# Designing a minibinder against MxaD

The target is the MxaD protein from Methylobacillus.

Target sequence: MVSSGINVDKQLSVRESVVLEASASEVWATIGLFGDMAWHPALASTEIVHGEEGQPGAMRVLTLKGGGTIHETLTAWDGQEMTLSYSITESVLPVSDYSATLSIQRDGSRSRVLWVSQFNRKPPSDDQAAIEAITGVFQSGLAQLKAVFR

Starting binder sequence: DDDERERIKRSLLNFLMAIINYLMERRRARRDDDGGDDDDEREFREAQEAIAVLMQFIQDILA

The predicted pose of the binder on its target:
């Protein structure tokens, strides 16, 4: 087992989940595309600007409906396990050292979407502001999925 | 359905307010330099524009 300083360096985490009334494969078809986050209500657009869909190292730019951008790199993608992980390289969000995983677990004919992140605050914001921003992103996205996949 | 719609609105508002507060804090820090650096003025103006559009998005959510 290798212990790394990465875990010591990230002091904040947000974890959200939702149970959806749809199969895992149906939900994955919606949320598993790194280049397409049209399902998230805060975003005006999503574009892969480097690399290819589903390939680690791909980079996307997310544009918020109010303007402002979030630049992310895909760090892991597994269509069979229905999981993807990414990091933020540049954004208007008050976070640094950010990584996250979005995954789906089969729950019979339903599915559970799990969205987990680890990060630090980005000054001048405090820890609470960083947590609130990411919590709002996760909760609004998952609530939208709940509304779509009732 | 109404419960999910309200949850989406509340979560978006929390998210947008966190971004706006961050941009306001960052804008204030840049303004402390009183100097006329073109990059500082541009970043201040860009933050100010982003705040205005996000505030409009908030108004649309509350309408």
């Amino acid at each position: 087992m290798v212990s790394s300083g990465i875990n010591v360096d990230k002091q904040l985490s947000v974890r959200e989940s939702v149970v959806l009334e749809a199969s895992a494969s149906e939900v994955w078809a919606t949320i598993g595309l790194f280049g397409d986050m049209a399902w998230h209500p805060a975003l005006a657009s999503t574009e892969i600007v480097h690399g290819e869909e589903g390939q680690p190292g791909a980079m996307r730019v997310l544009t918020l409906k109010g303007g402002g951008t979030i630049h992310e790199t895909l760090t892991a993608w597994d269509g069979q396990e229905m999981t993807l992980s990414y990091s933020i390289t540049e954004s208007v969000l008050p976070v640094s050292d950010y990584s996250a995983t979005l995954s789906i677990q089969r729950d019979g004919s339903r599915s559970r979407v799990l969205w987990v992140s680890q990060f630090n605050r980005k000054p001048p914001s405090d820890d609470q502001a960083a947590i609130e921003a990411i919590t709002g992103v996760f909760q609004s996205g998952l609530a939208q999925l709940k509304a779509v996949f009732r | 359905d109404d419960d999910e719609r309200e949850r989406i609105k509340r979560s978006l508002l929390n998210f947008l307010m966190a971004i706006i507060n961050y941009l306001m804090e960052r804008r204030r820090a840049r303004r402390d330099d009183d100097g006329g650096d073109d990059d500082d003025e541009r970043e201040f103006r860009e933050a100010q524009e982003a705040i205005a559009v996000l505030m409009q998005f908030i108004q649309d959510i509350l309408a």

Every structure and outcome here reflects a computer model's view of the interface, and none is a laboratory measurement.

## Round 1

For Asn14Leu, predicted affinity shows no real departure from the starting design. Asn14, on the binder's first helix, has no steady contact, while leucine lies against target Glu132, Thr135 and Gly136. Touching more surface does not automatically help, and the starting design remains the current lead.

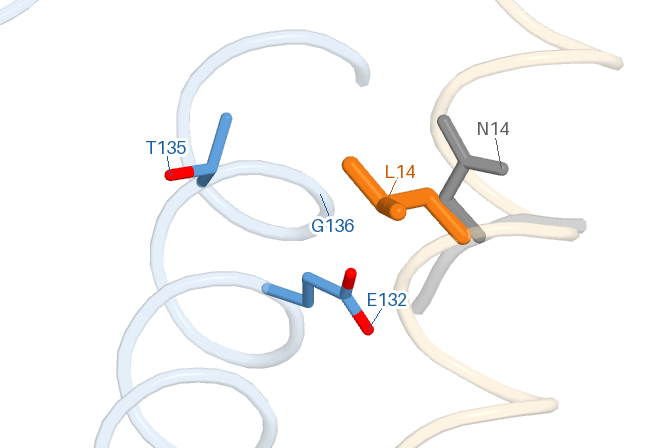
Asn14Leu beside target Glu132, Thr135 and Gly136, with the old side chain in gray, the new one in orange and target residues in blue. These views use one predicted model apiece and draw its polar contacts as dashes; the text goes by what most predictions agree on, which may be fewer bonds.

## Round 2

According to the model, Leu12Ile decreases binding, and the swap is dropped. Leu12, also on the first helix, rests on target Pro41, Ala42 and Ser140; with isoleucine, the binder cannot be placed reliably. The two side chains are equally large, but isoleucine branches closer to the backbone, so this site probably cares about shape.

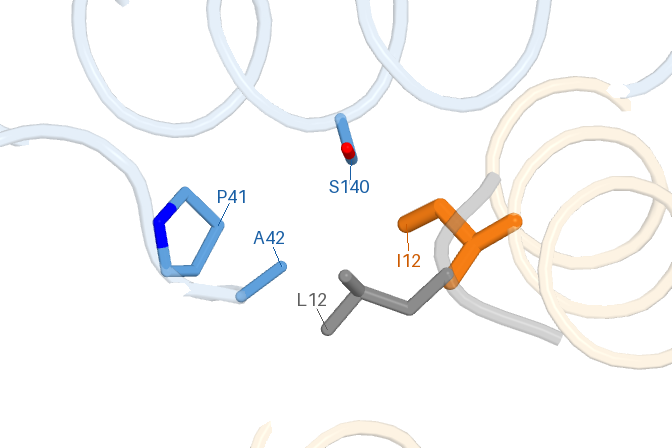
Leu12Ile with target Pro41, Ala42 and Ser140.

## Round 3

Asp1Ala + Phe15Ser + Tyr22Ser + Phe57Tyr sends predicted affinity sharply down, so the lead stands. In the lead, Asp1 forms a salt bridge with target Arg150, Phe15 covers a patch including target Leu93 and Val137, Tyr22 lies along target Val92 to Pro94, and Phe57, on the second helix, meets target Lys65. The variant has no dependable docking position. Losing two rings may be costly, but no single swap can be blamed.

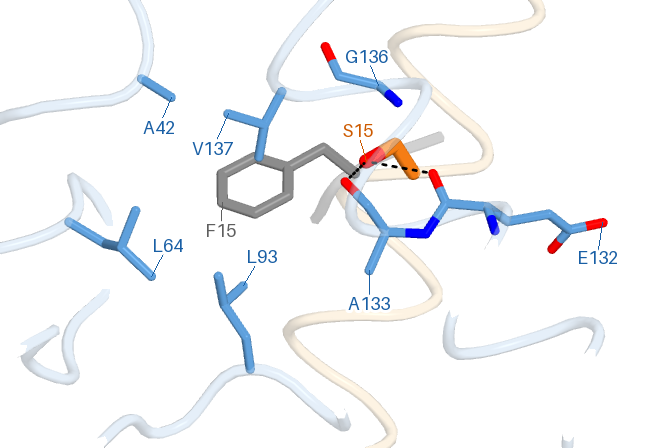
Phe15Ser with target Ala42, Leu64, Leu93, Ala133, Gly136 and Val137.

## Round 4

For Arg7Leu + Ser11Ala + Leu12Tyr + Tyr22Phe, the prediction is a large decline from the current lead, and the set is discarded. The swaps replace Arg7 against target Ala143, remove the hydroxyl through which Ser11 can bond to target Gln139, enlarge residue 12 and take the hydroxyl off Tyr22. The resulting complex is too uncertain to read. Tyr12 is a plausible suspect, given that position's sensitivity in round 2.

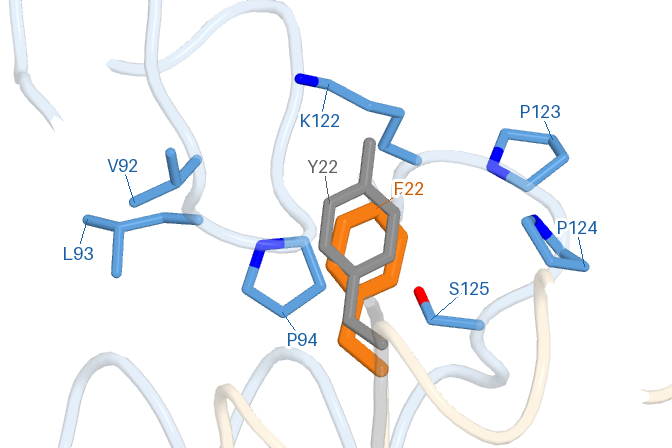
Tyr22Phe with target Val92 to Pro94 and Lys122 to Ser125.

## Round 5

According to the model, Glu4Asp + Phe15Ala + Gln59Ala increases binding, giving a new lead. Residue 4, early in the first helix, leaves target Lys146 to touch Ala147 and form a salt bridge with Arg150. Ala15 keeps only target Ala133 and Gly136 from the ring's broad footprint, and residue 59 has no steady contact in either form.

Meanwhile, binder Ser11, Ile19 and Tyr22 pick up target Gly136, Val92 and Lys122, respectively. A smaller residue 15 may let the helix settle closer, though the salt bridge could equally explain the gain.

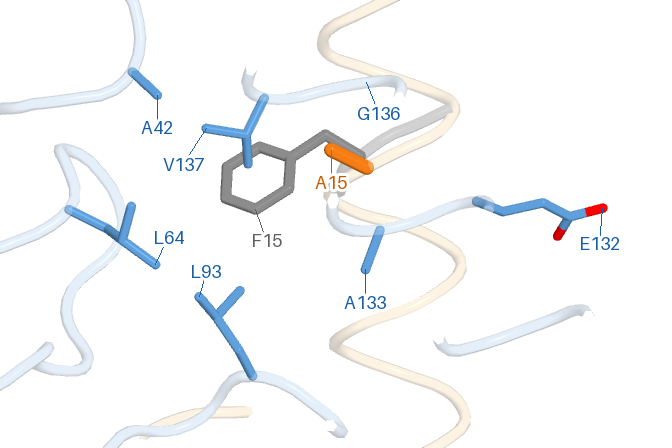
Phe15Ala with target Ala42, Leu64, Leu93, Ala133, Gly136 and Val137.

## Round 6

Tyr22Trp + Val53Ile + Leu54Phe + Phe57Tyr brings a steep fall in predicted affinity and is not kept. Tyr22 fits against proline-containing target loops, while binder residues 53, 54 and 57 face the target stretch from Leu64 to Gly67. All four side chains grow, and the model finds no convincing arrangement. Crowding is a reasonable guess.

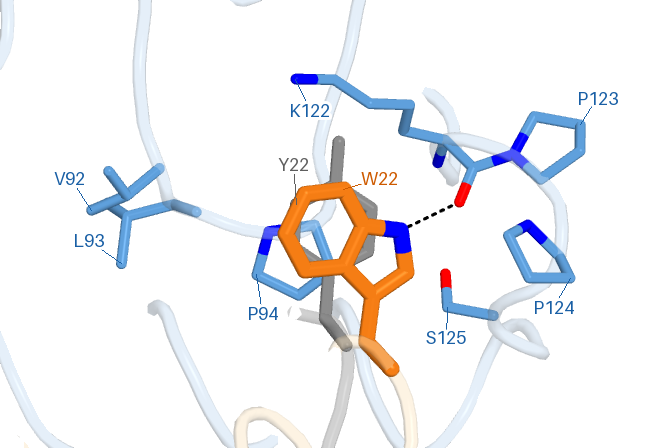
Tyr22Trp with target Val92 to Pro94 and Lys122 to Ser125.

## Round 7

For Asn21Lys, predicted affinity improves on the current lead, and the swap is carried forward. Asn21, on the first helix, has no steady partner; lysine just reaches target Asp126. A positive charge near this acidic residue probably helps, although so faint a contact is thin evidence. The contacts of binder Ser11 with target Gly136 and binder Ile19 with target Val92 lapse.

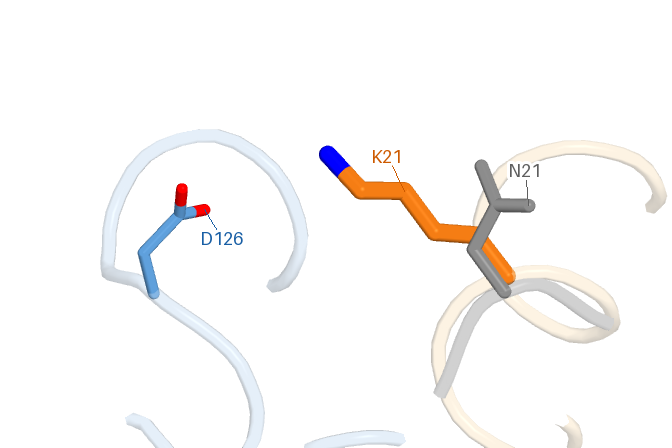
Asn21Lys with target Asp126.

## Round 8

According to the model, Asn14Leu + Met17Asn + Ala18Gly + Ile58Lys strengthens binding, and this becomes the lead. Leu14 again meets target Glu132, Thr135 and Gly136. Ala18 sits against target Glu132 and Ala133, whereas glycine only grazes the surface. Residues 17 and 58 have no steady contacts before or after.

Binder Tyr22 gains target Ser125 and binder Leu54 gains target Leu64, while binder Ser11 loses a backbone hydrogen bond to target Ser140. Since Leu14 alone was neutral, the gain likely involves the other swaps or the changed background.

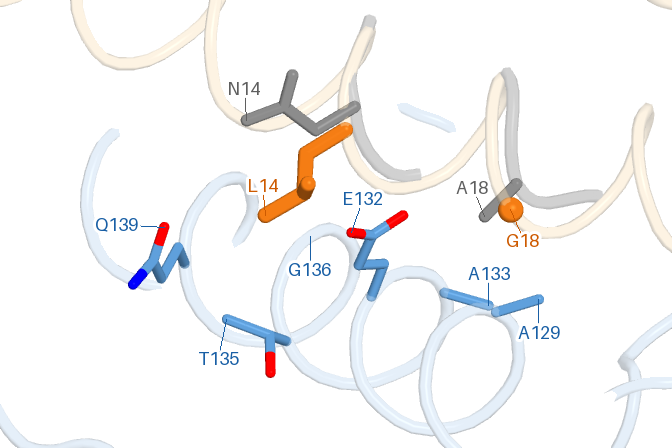
Asn14Leu and Ala18Gly with target Ala129, Glu132, Ala133, Thr135 and Gly136.

## Round 9

Glu25Ala leaves predicted affinity essentially flat, so the lead keeps Glu25. Both side chains touch target Pro124 from late in the first helix, and binder Lys21 adds a contact with target Ala129. The acidic group at position 25 appears to contribute little.

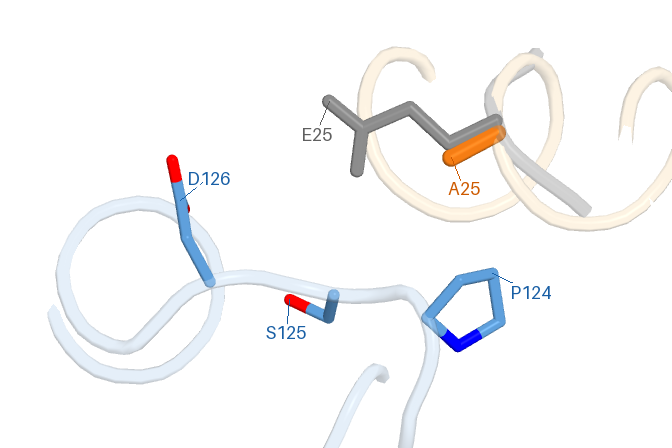
Glu25Ala with target Pro124, Ser125 and Asp126.

## Round 10

For Ala15Glu + Ile19Thr + Leu54Glu + Phe57Trp, predicted affinity falls far below the current lead, which stays. In the lead, Ala15 meets target Gly136 and Val137, Ile19 meets target Val92 and Leu93, Leu54 meets target Leu64, and Phe57 meets target Ala42 and Lys65. No trustworthy complex emerges for the variant. Charges placed against nonpolar surface must give up water without gaining a partner, which may explain part of the loss.

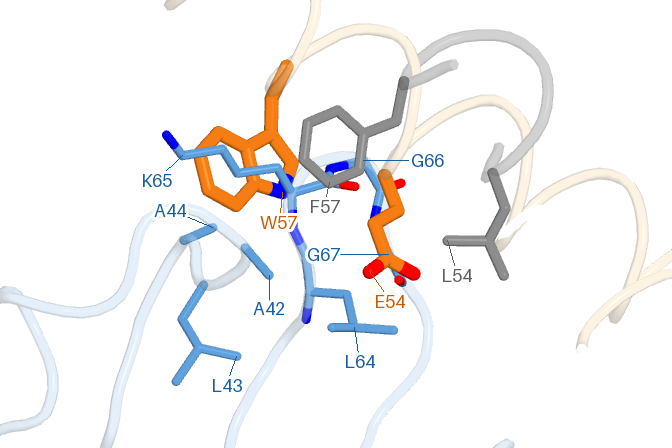
Phe57Trp and Leu54Glu, laid onto the earlier design's pose, near target Ala42 and Leu64 to Gly67.

## Round 11

According to the model, Ile19Leu + Lys21Arg + Val53Leu + Phe57Gly weakens binding, and the set is dropped. Lys21 has a salt bridge with target Asp126 in the lead; arginine keeps it and adds another with target Glu132. However, Leu19 loses target Leu93, residues 53 and 57 lose all steady contact, and binder Tyr22 loses target Val92 and Lys122. The extra charge pair apparently cannot make up for the lost packing.

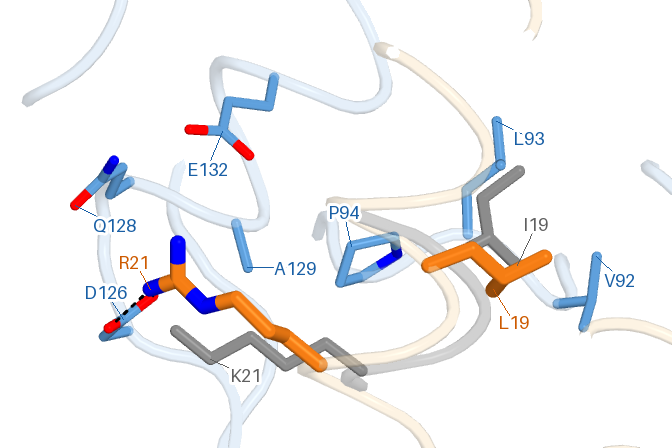
Lys21Arg and Ile19Leu with target Val92, Leu93, Asp126 and Glu132.

## Round 12

Phe57Thr moves predicted affinity down, so Phe57 stays. The ring spans target Ala42 and Lys65, while threonine reaches only Gly66. Binder Ala15 and Tyr22 also lose target Val137 and Val92, respectively, and binder Arg7 comes near the like-charged target Arg150. This single swap suggests that the ring helps seat the whole binder.

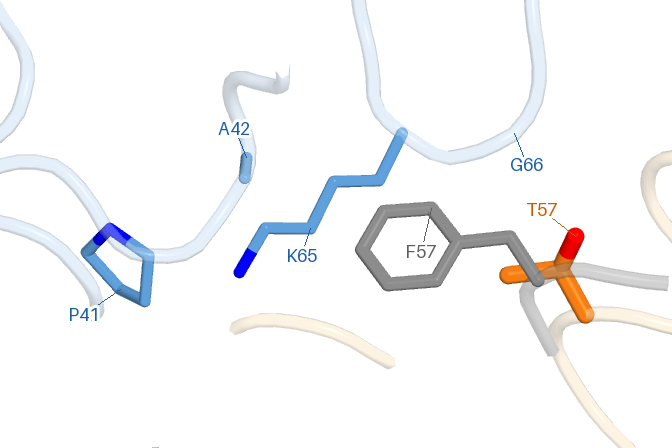
Phe57Thr with target Pro41, Ala42, Lys65 and Gly66.

## Round 13

For Leu12Tyr + Ala15Lys + Arg26Leu + Phe57Glu, the predicted decline is large, and the lead is unchanged. Leu26 removes the positive charge that Arg26 holds near target Lys122, which might seem useful. But the other swaps put bulk or charge at three nonpolar contact points. The binder adopts a different pose, in which none of the four new residues has a steady target contact.

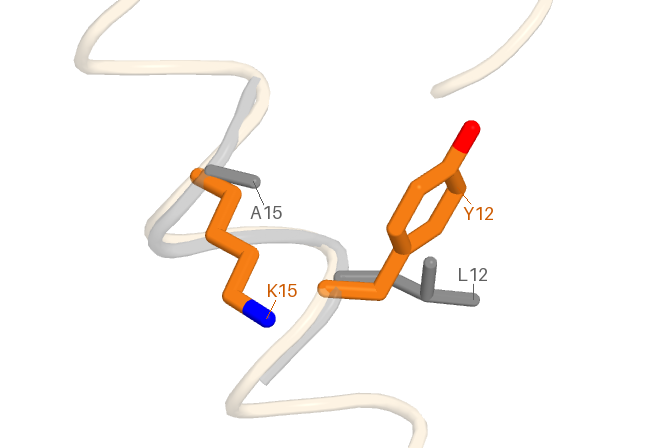
Leu12Tyr and Ala15Lys, with the old binder laid onto the new pose and no target residue close enough to draw.

## Round 14

According to the model, Asp4Thr + Tyr22Phe + Arg26Ala + Phe57Tyr greatly decreases binding, so none is kept. Thr4 still touches target Ala147 but loses the salt bridge with Arg150. Tyr57 trades target Ala42 for Gly66, and binder Val53 and Leu54 lose target Gly67 and Leu64, respectively. Phe22 retains all of tyrosine's contacts, and Ala26 still touches target Pro124. The lost salt bridge and rearranged second-helix contacts may matter, but do not clearly explain so large a drop.

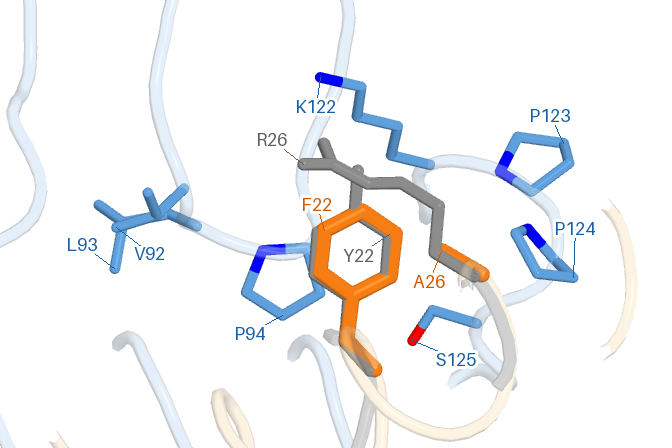
Tyr22Phe and Arg26Ala with target Val92 to Pro94 and Lys122 to Ser125.

## Round 15

Gly18Glu + Lys21Val + Leu23Ala + Val53Lys takes predicted affinity far down and is set aside. The swaps put a charged side chain where glycine skims target Ala129 and Ala133, remove the salt bridge to target Asp126, trim a residue brushing target Val92, and place lysine where valine meets target Gly66 and Gly67. The binder's position becomes uncertain, so these possible costs cannot be separated.

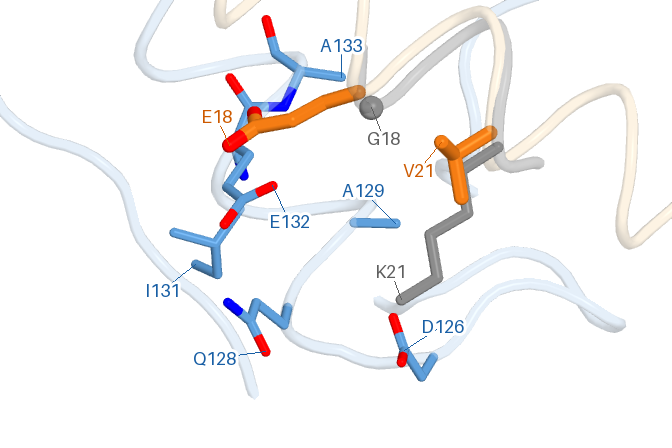
Lys21Val and Gly18Glu, laid onto the earlier design's pose, near target Asp126, Ala129, Glu132 and Ala133.

## Round 16

For Val53Gly, the prediction is an improvement over the current lead, which it replaces. Valine presses on target Gly66 and Gly67, while glycine makes only glancing contact with Gly66. Because these target residues have no side chains, the second helix faces bare backbone, and removing bulk may ease the fit. The larger residues tried here all came in losing combinations, consistent with that reading.

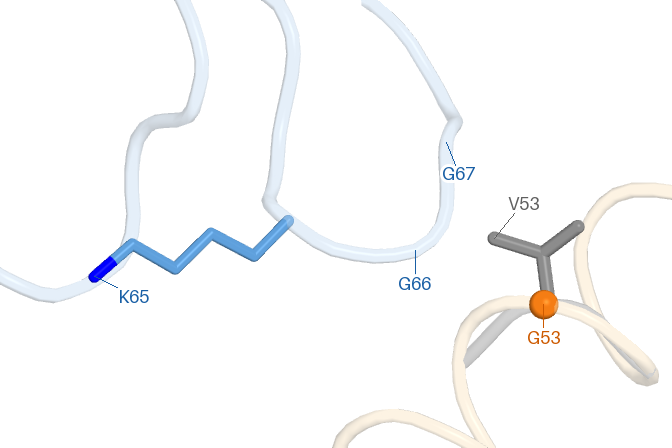
Val53Gly with target Lys65, Gly66 and Gly67.

## Round 17

According to the model, Ser11Ala + Leu23His + Ala50Leu + Leu54Asn increases binding, and all four enter the lead. Ala11 keeps serine's packing against target Gln139 and Ser140. His23 preserves contact with target Val92 and adds a hydrogen bond to its backbone. On the second helix, Leu50 reaches target Gly67 and Val92, where alanine had no steady contact. Asn54 gives up target Leu64 and bonds to the backbone of Gly66, through both side chain and main chain.

Binder Asn17 also gains a hydrogen bond to target Glu132, and binder Arg26 no longer sits close to target Lys122. Satisfying exposed backbone groups plausibly helps, but the credit belongs to the set.

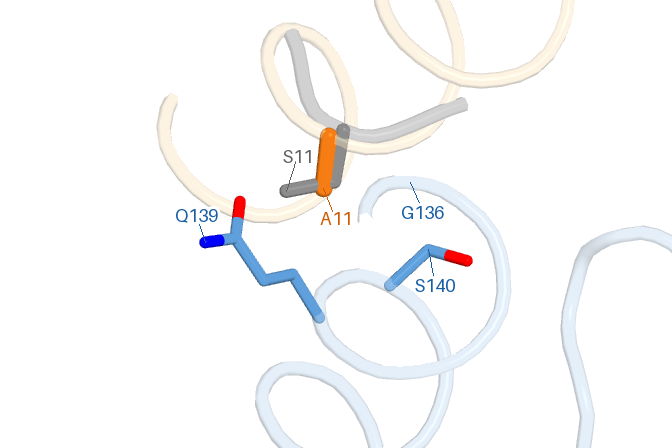
Ser11Ala with target Gly136, Gln139 and Ser140.

## Round 18

Ile8Phe + Leu14Phe + Lys21Phe + His23Tyr lowers predicted affinity sharply, and the lead holds. Phe8 keeps target Pro41 but loses Ala143 and Gln144. Phe14 only brushes the helix that leucine lay against. Phe21 loses lysine's salt bridge, by now with target Glu132, and Tyr23 loses the hydrogen bond to target Val92. Binder Asp4 also parts from target Arg150. The larger rings seem to fit this surface poorly.

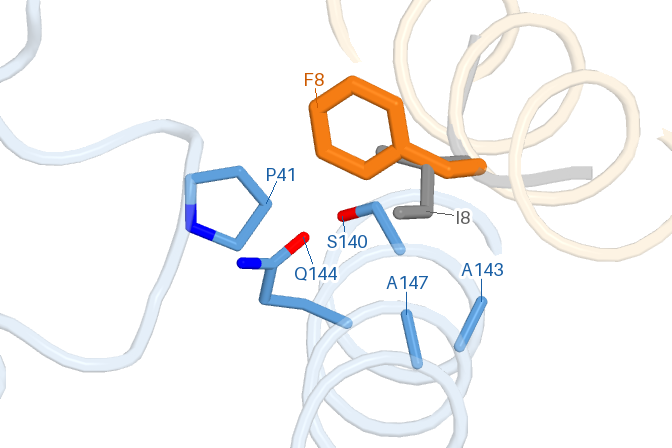
Ile8Phe with target Pro41, Ser140, Ala143, Gln144 and Ala147.

## The resulting design

The best design is the one from round 17, combining the swaps of rounds 5, 7, 8, 16 and 17. Its predicted binding is far better than that of the start, and its interface is modelled with confidence.

Final sequence: DDDDRERIKRALLLALNGIIKYHMERRRARRDDDGGDDDDEREFREAQELIAGNMQFKADILA

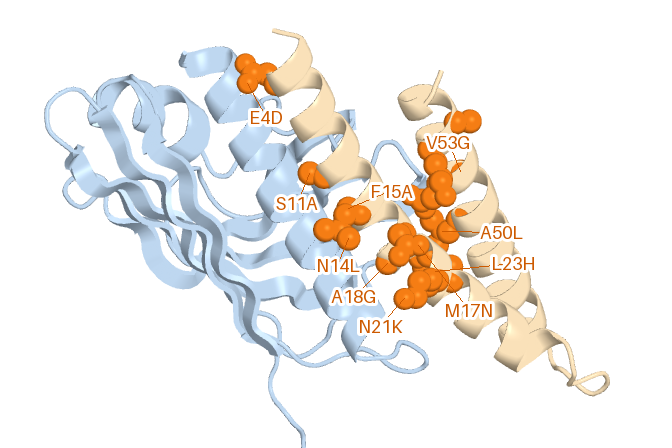
The final complex, with the target in pale blue, the binder in pale orange and side chains that differ from the start as orange spheres.

## What this target wants

The predictions favor a first helix with moderate nonpolar side chains: Ile8 and Leu12 near target Pro41, and Ile19 on target Leu93. Small residues at binder positions 11, 15 and 18 face the target helix running from Ala129 to Ser140. Two rings extend the interface, Tyr22 on the target loops around Pro94 and Lys122, and Phe57 between target Ala42 and Lys65. Single swaps support Leu12, Lys21, Gly53 and Phe57; the other preferences rest on combinations and contacts.

Polar groups are favored where they have partners: Asp4 with target Arg150, Lys21 with target Asp126 or Glu132, and His23 and Asn54 with the backbones of target Val92 and Gly66. On the second helix, Gly53 appears to leave room while Leu50 adds packing. Binder positions 14 and 25 each tolerate a single swap with little predicted effect.

The predictions argue against reshaping Leu12, shrinking Phe57, putting charges at binder positions 15, 18, 53, 54 or 57, and adding several bulky side chains at once.